# An antibody Fv against a TIGR02265 family protein

The target is a TIGR02265 family protein from Archangiaceae.

Target sequence: MTGDEKHMKDLTALPHSPPHGSEEELRGLLSALPEKAAVRGMLLNAVLEVVRQRGGEAAVQQCLATLGEKQFLDFFSYSSGKYLEVLYAAARLGGGDKEDFETALRHLGQQAAENFLVSAAGRTLLVLVQGDPHRLLNRLPWAILVGVSGVEVDVRTTGPWSGVLTVKGDFSPRPFVEGGFLATFEAAKVNGAKVRSWQVEPGVNAYELSWA

Starting Fv, numbered sequentially along the heavy (H:) and light (L:) chains: VH: EVQLQESGPSLVKPSQTLSLTCSVTGDSNTDDYLSWIRKFPGNKLEYMGYITYSGDTGYHPSLKSRISITRDTSKNQYYLQLNSVTTEDTATYYCASGEFAVWGAGTTVTVSS VL: DIVLTQSPATLSVTPGDSVSLSCRASQSINYDLHWYQQKSHESPRLLIKYVIVLQSGIPSRFSGSGSGTDFTLSINSVETEDFGMYFCQQFYSNLFTFGGGTKLEIK

Predicted structure:
Amino acid sequence: MTGDEKHMKDLTALPHSPPHGSEEELRGLLSALPEKAAVRGMLLNAVLEVVRQRGGEAAVQQCLATLGEKQFLDFFSYSSGKYLEVLYAAARLGGGDKEDFETALRHLGQQAAENFLVSAAGRTLLVLVQGDPHRLLNRLPWAILVGVSGVEVDVRTTGPWSGVLTVKGDFSPRPFVEGGFLATFEAAKVNGAKVRSWQVEPGVNAYELSWA
Amino acid sequence: EVQLQESGPSLVKPSQTLSLTCSVTGDSNTDDYLSWIRKFPGNKLEYMGYITYSGDTGYHPSLKSRISITRDTSKNQYYLQLNSVTTEDTATYYCASGEFAVWGAGTTVTVSS
Amino acid sequence: DIVLTQSPATLSVTPGDSVSLSCRASQSINYDLHWYQQKSHESPRLLIKYVIVLQSGIPSRFSGSGSGTDFTLSINSVETEDFGMYFCQQFYSNLFTFGGGTKLEIK
């Protein structure tokens, strides 16, 4: 186990877990990140577009300034710490008191995926899968690895209408990823898509996708 | 639409500094970065380095001691300096912006005594 | 440093043939690979990003495939305007490297 994984375990062994969406939760996740954990500017920009839609250009500029950045370049890599901070800032803008934080993250993931899917890369994905959910499942590693580096992705079919992705080195909030996968299956015109996820072990998440 | 044009000397003597300018015109994206790439005789391409809008740079390790990339935002121009050139620096030099969708026409530089 | 090895160095074909150009990386680069075309006396032209994303204005006879260390550019039914140099480029590291190129020429 790395020191980051041991620290995550120590944090979860406290008398209480931090509230979802709290600054304490975010600091714990940031302190546990491996140095190699990184994301592409394209993913950050998809999330920042949701920030713009919710809070205007001023909200985007404030977020960038807080992170010490003037811009994110689409194929340049940035620390996953900046990614987690952008996600928390964006989810807090939309969530308010009406919505729990996990639901806010799921909606954020949906919107970020919709922004990606109108790009040339997203349109290419949809053309190649041609509405076939098995083709989409097998292309999800590409979609993940274009947006995230430093992870290993495994995909397997678990039935005629289901499959599982396992992502090692994954420190993404699972509700955000769930929302993104659901939006992607919906854009591919797959009916009855469902996602559930769980932590296999620290830094390893599994996502089960099923459809009708 | 963005257009890029390289300019500078076509002949430079060994041990001198090669200085090139990339002029950007049209509907430029100021949130993008600019890269310098060169093509040697024999068709080998080398990525030399980049500069971001904020002025951050990255250089090829083999060039790091000799190269400088700078910009002048008031002129919308970018500059390449390569110190202590040798005949092995003879190449066609390109600037490129965006996600490499736009390249300049290139300028050929010969290093010869 | 990440080395990209392109093969063959030269590929001689007749217009109408379908061809495949190989690019191999010295380590896994996931899908962080672009393809470029450069015709004689022209600037390089970006053909494909992220292995599979065909750029606007590039004919559909071009396509890309592969992952990790092995990548392929395919041209279905080569046309006379396709002759020239083809380069792969990785961006897995922030300092990009190019392959040595494949020259596609008329037989």

All structures here are computer models, and their effects on binding are predicted rather than measured.

## The heavy-chain rim and the light chain beside W142

The first step is H:T30L, at a CDR-H1 threonine that has no lasting contact with the target. With this mutation, predicted affinity stays about where it was, and the starting design remains the running best. Leucine finds no partner either, so its extra hydrophobic surface probably goes unused. Elsewhere, L:V53 loses its contact with target T124 at no evident cost.

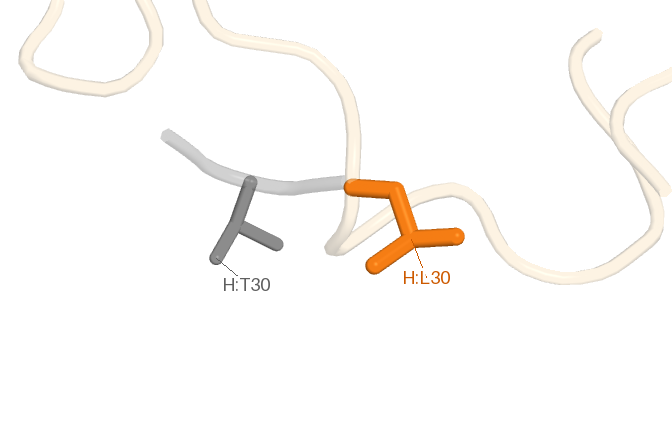
H:T30L with the old binder overlaid on the new pose, the old side chain gray and the new one orange; target residues, blue in these close-ups, are too distant to appear. The close-ups each come from a single predicted structure, whose polar contacts are dashed; a bond that most other predictions lack is treated as absent in the text.

The next step pairs H:T52V/L:I52E. H:T52, in CDR-H2, only grazes target Q71 and L73, while L:I52, in CDR-L2, rests against the target's helical residues T124 and W142. Were the binder to take on both, the predicted result would be a loss of binding, so neither is kept. H:V52 packs against L73, and L:E52 forms a salt bridge with R139 and both packs against and hydrogen-bonds to W142, but no longer reaches T124. These polar bonds may not repay the cost of stripping water from a carboxylate, although either mutation could be responsible.

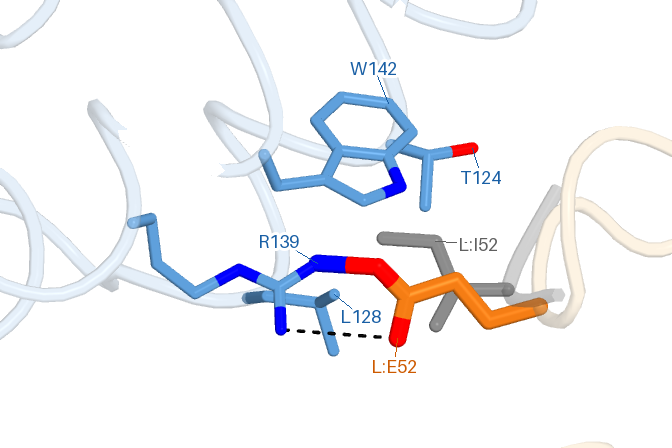
L:I52E with target T124, L128, R139 and W142.

H:G98R replaces a CDR-H3 glycine that just brushes target F75. In the model, it appears to have no real effect on binding, and it is set aside. The arginine makes no steady contact, which may explain the indifference, though L:H34 now touches F75.

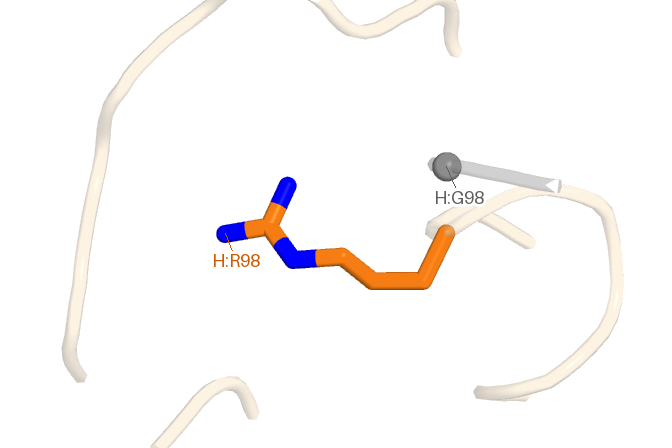
H:G98R, with no target residue near enough to be drawn.

L:I52V shortens the isoleucine lying on T124 and W142 by one carbon. Under this mutation, computed affinity goes down, and isoleucine stays. Valine keeps W142 but loses T124, and a contact between L:H34 and F75 does not compensate. Since glutamate also lost T124, the position probably needs a nonpolar side chain long enough to span both target residues.

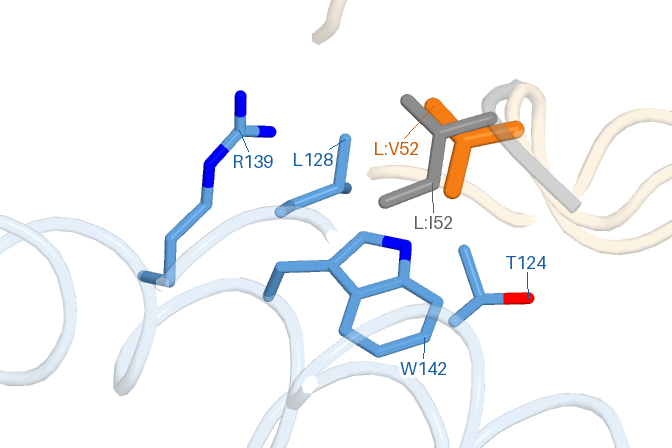
L:I52V with target T124, L128, R139 and W142.

## CDR-L1 and the heavy chain around K70

L:N30L alters a CDR-L1 asparagine that leans on target L145. The mutant is predicted to bind more loosely than the running best and is dropped. Leucine packs against the same L145, so the contacts do not explain the loss. A hydrophobic neighbor evidently does not guarantee that a hydrophobic replacement will help.

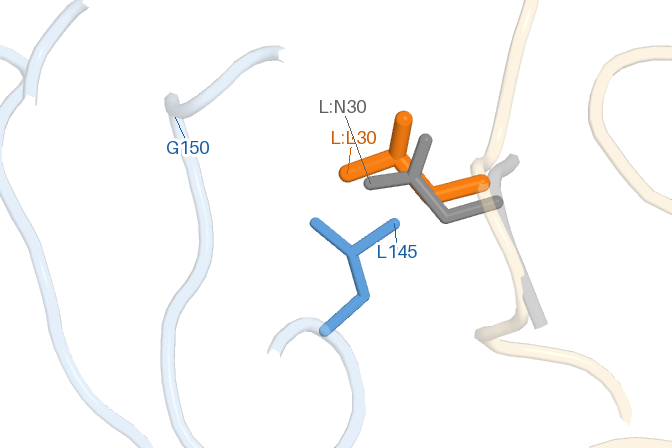
L:N30L with target L145 and G150.

H:S54Y/L:D32Q changes both chains. H:S54, in CDR-H2, touches the target loop residue K70, and L:D32, in CDR-L1, forms a salt bridge with R40 on a target strand. With the pair, the modelled complex seems more tightly bound, and it becomes the running best.

H:Y54 covers Q71 as well as K70. L:Q32 gives up the salt bridge, packs against R40 and hydrogen-bonds to the backbone of L145 and V146. Around them, H:D56 pairs with K70, L:H34 meets F75 and the backbone of L:Y92 bonds to R40, while L:F91 stops packing on R40. The broad ring and the amide's ability to donate hydrogen bonds are both plausible contributors, and this step cannot separate them.

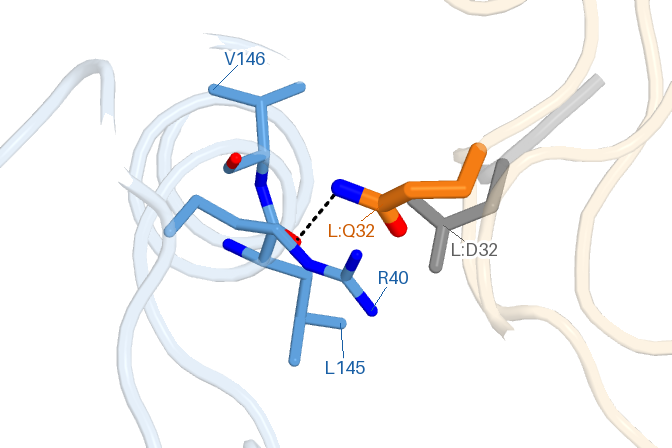
L:D32Q with target R40, L145 and V146.

H:D56E lengthens the CDR-H2 aspartate that now pairs with K70. Predicted affinity is essentially unchanged, and aspartate is retained. Glutamate makes only glancing contact with the lysine, suggesting that the salt bridge contributes little. This is common where water competes for both charges.

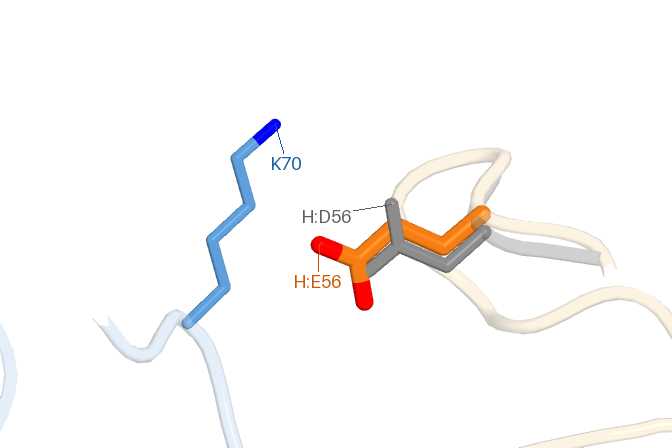
H:D56E with target K70.

H:D31R reverses the charge of a CDR-H1 residue with no stable target contact. Were the binder to adopt it, no appreciable change in binding would be expected, and the running best stands. The arginine does reach the target, packing on N45 and forming a salt bridge with D74. The cost of desolvating and ordering its flexible side chain may cancel the benefit.

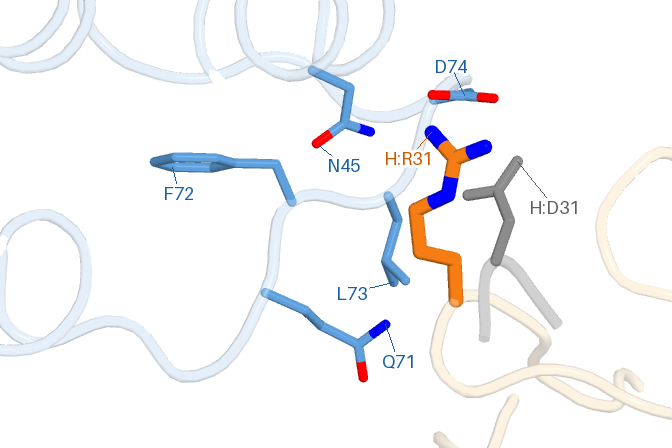
H:D31R with target N45, Q71, F72, L73 and D74.

## The light chain between the W142 helix and F75

L:Y31W/L:Y92V replaces two tyrosines. L:Y31, in CDR-L1, lies against target W142 and L145, and L:Y92, in CDR-L3, hydrogen-bonds through its backbone to R40. The pair appears to impair binding in the model, and both tyrosines stay. Tryptophan keeps the old partners and adds P141, whereas valine loses the hydrogen bond and scarcely meets R40. L:Q32 switches from packing on R40 to hydrogen bonding with it, and L:F96 contacts F75. The rearrangement around R40 or a poor fit of the larger ring could underlie the loss, but neither mutation is tested alone.

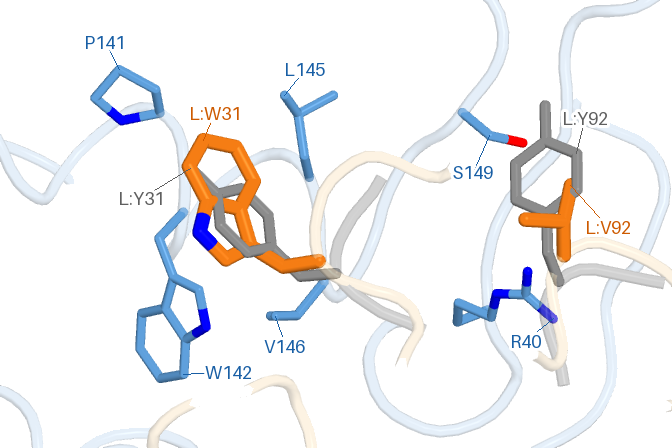
L:Y31W/L:Y92V with target R40, P141, W142, L145, V146 and S149.

L:Y50L replaces a CDR-L2 tyrosine that packs against target M42, W142 and V146 and makes a backbone hydrogen bond to W142. Under this mutation, predicted affinity goes up, giving a new running best. Leucine preserves the hydrogen bond and the contacts with M42 and V146, and trades packing on W142 for packing on F75. L:K49 also reaches F75, and L:I52 gains L128. A smaller, branched side chain probably lets this hydrophobic patch settle more closely against the whole loop.

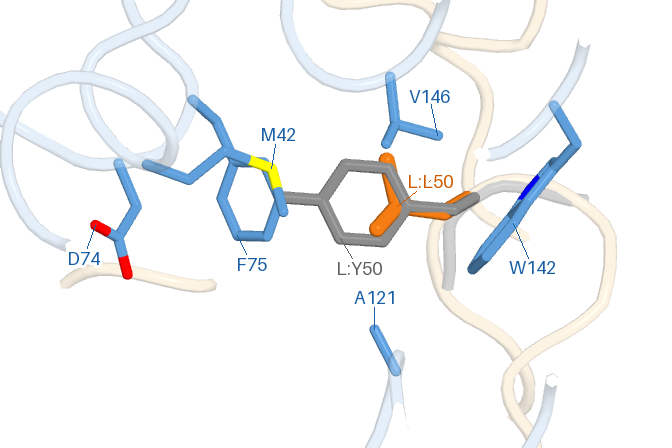
L:Y50L with target M42, D74, F75, A121, W142 and V146.

L:F91N removes a CDR-L3 ring that packs on F75, at a residue whose backbone hydrogen-bonds to R40. The mutant is predicted to bind more tightly than the running best and takes its place. Asparagine keeps both interactions and adds a hydrogen bond to the backbone of F75. H:F100, L:Q89 and L:F96 close around F75, while L:K49 lets go of it, L:L50 leaves M42 and L:Q32 loses its bond to L145. The compact amide likely satisfies a target backbone group while leaving room for its neighbors to enclose the target's ring.

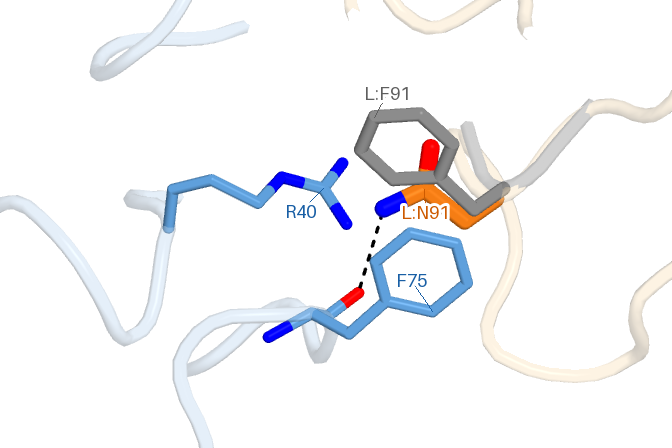
L:F91N with target R40 and F75.

## The K70–F76 loop and R40

H:Y33R/H:Y54T removes two heavy-chain rings. H:Y33, in CDR-H1, packs against target L73 and F76, and H:Y54 against K70 and Q71. With both mutations, the predicted complex seems more loosely bound, so they are discarded. Arginine still touches L73 and F76, but threonine reaches only K70. H:Y53 gains K70 and L:Q32 regains its bond to L145, yet the H:D56 salt bridge disappears, and H:F100 and L:Q89 lose F75. A charge beside hydrophobic residues and reduced coverage of the loop could each be costly.

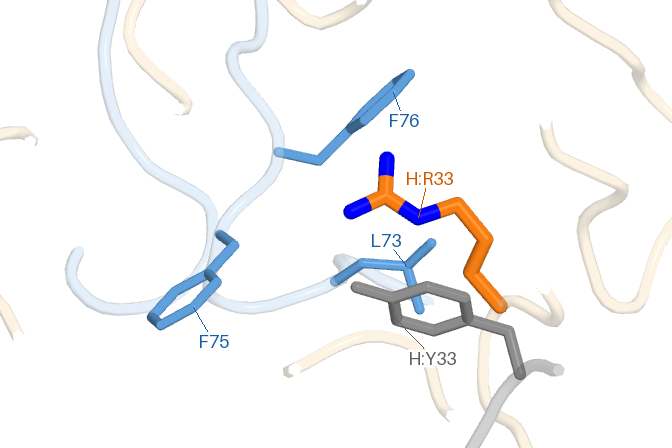
H:Y33R with target L73, F75 and F76.

L:Q32D restores the original aspartate in place of the glutamine that packs on R40 and bonds to the backbone of V146. Computed affinity stays about level, and glutamine is kept. The salt bridge with R40 returns, while the V146 bond and the bond from L:Y92 to R40 are lost. The two arrangements seem roughly equivalent. This hints that H:S54Y supplied much of the earlier paired gain, though the surrounding residues have since changed.

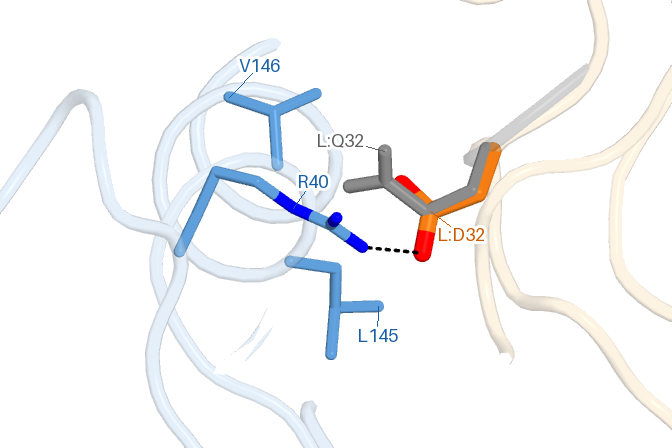
L:Q32D with target R40, L145 and V146.

H:D56G deletes the side chain that forms the salt bridge with K70. Were the binder to take it on, predicted binding would be much the same, and the running best is unchanged. Glycine has no persistent target contact. Together with the glutamate result, this suggests that the ion pair is dispensable.

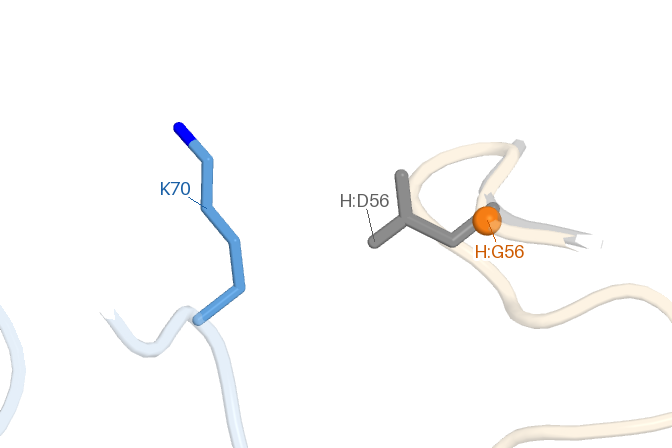
H:D56G with target K70.

## What the target wants from a binder

The best design overall carries H:S54Y/L:D32Q/L:Y50L/L:F91N. It is predicted to bind far better than the starting Fv, and its interface is modelled with confidence.

Its sequence: VH: EVQLQESGPSLVKPSQTLSLTCSVTGDSNTDDYLSWIRKFPGNKLEYMGYITYYGDTGYHPSLKSRISITRDTSKNQYYLQLNSVTTEDTATYYCASGEFAVWGAGTTVTVSS VL: DIVLTQSPATLSVTPGDSVSLSCRASQSINYQLHWYQQKSHESPRLLIKLVIVLQSGIPSRFSGSGSGTDFTLSINSVETEDFGMYFCQQNYSNLFTFGGGTKLEIK

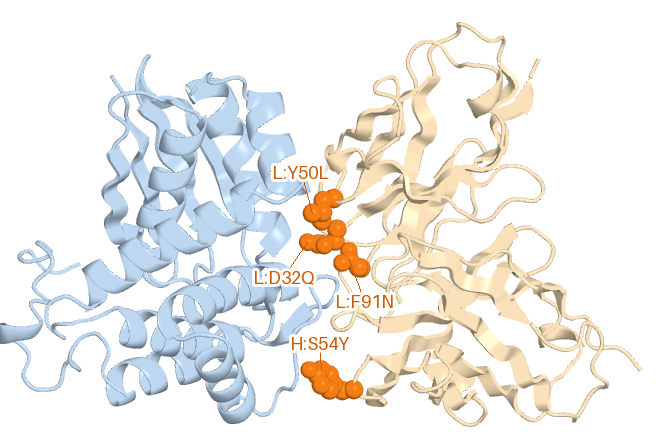
The whole final complex, with the target pale blue, the binder pale orange and side chains that differ from the start as orange spheres.

The predictions favor close enclosure of target F75, here by H:E99, H:F100, L:H34, L:Q89, L:N91 and L:F96. A small amide that bonds to the target backbone suits L:91 better than a ring. Along the same target loop, the favored design keeps tyrosines at H:33 and H:54, covering L73, F76, K70 and Q71, with H:Y50 and L:N94 also on F76.

On the helical surface from A120 to L128 and W142 to V146, the predictions favor nonpolar side chains of well-matched size: leucine at L:50 and isoleucine at L:52, alongside the retained L:V53 and L:Y31. Asparagine is preferred to leucine at L:30. Beside R40, L:32 accepts either glutamine or aspartate.

The models argue against shortening L:I52 and against the paired replacements of L:Y31 and L:Y92, of H:Y33 and H:Y54, or of H:T52 and L:I52. Salt bridges to K70 or D74 bring little predicted benefit, as do larger side chains that never reach the target. The predicted gains come with snug packing and hydrogen bonds to the target backbone.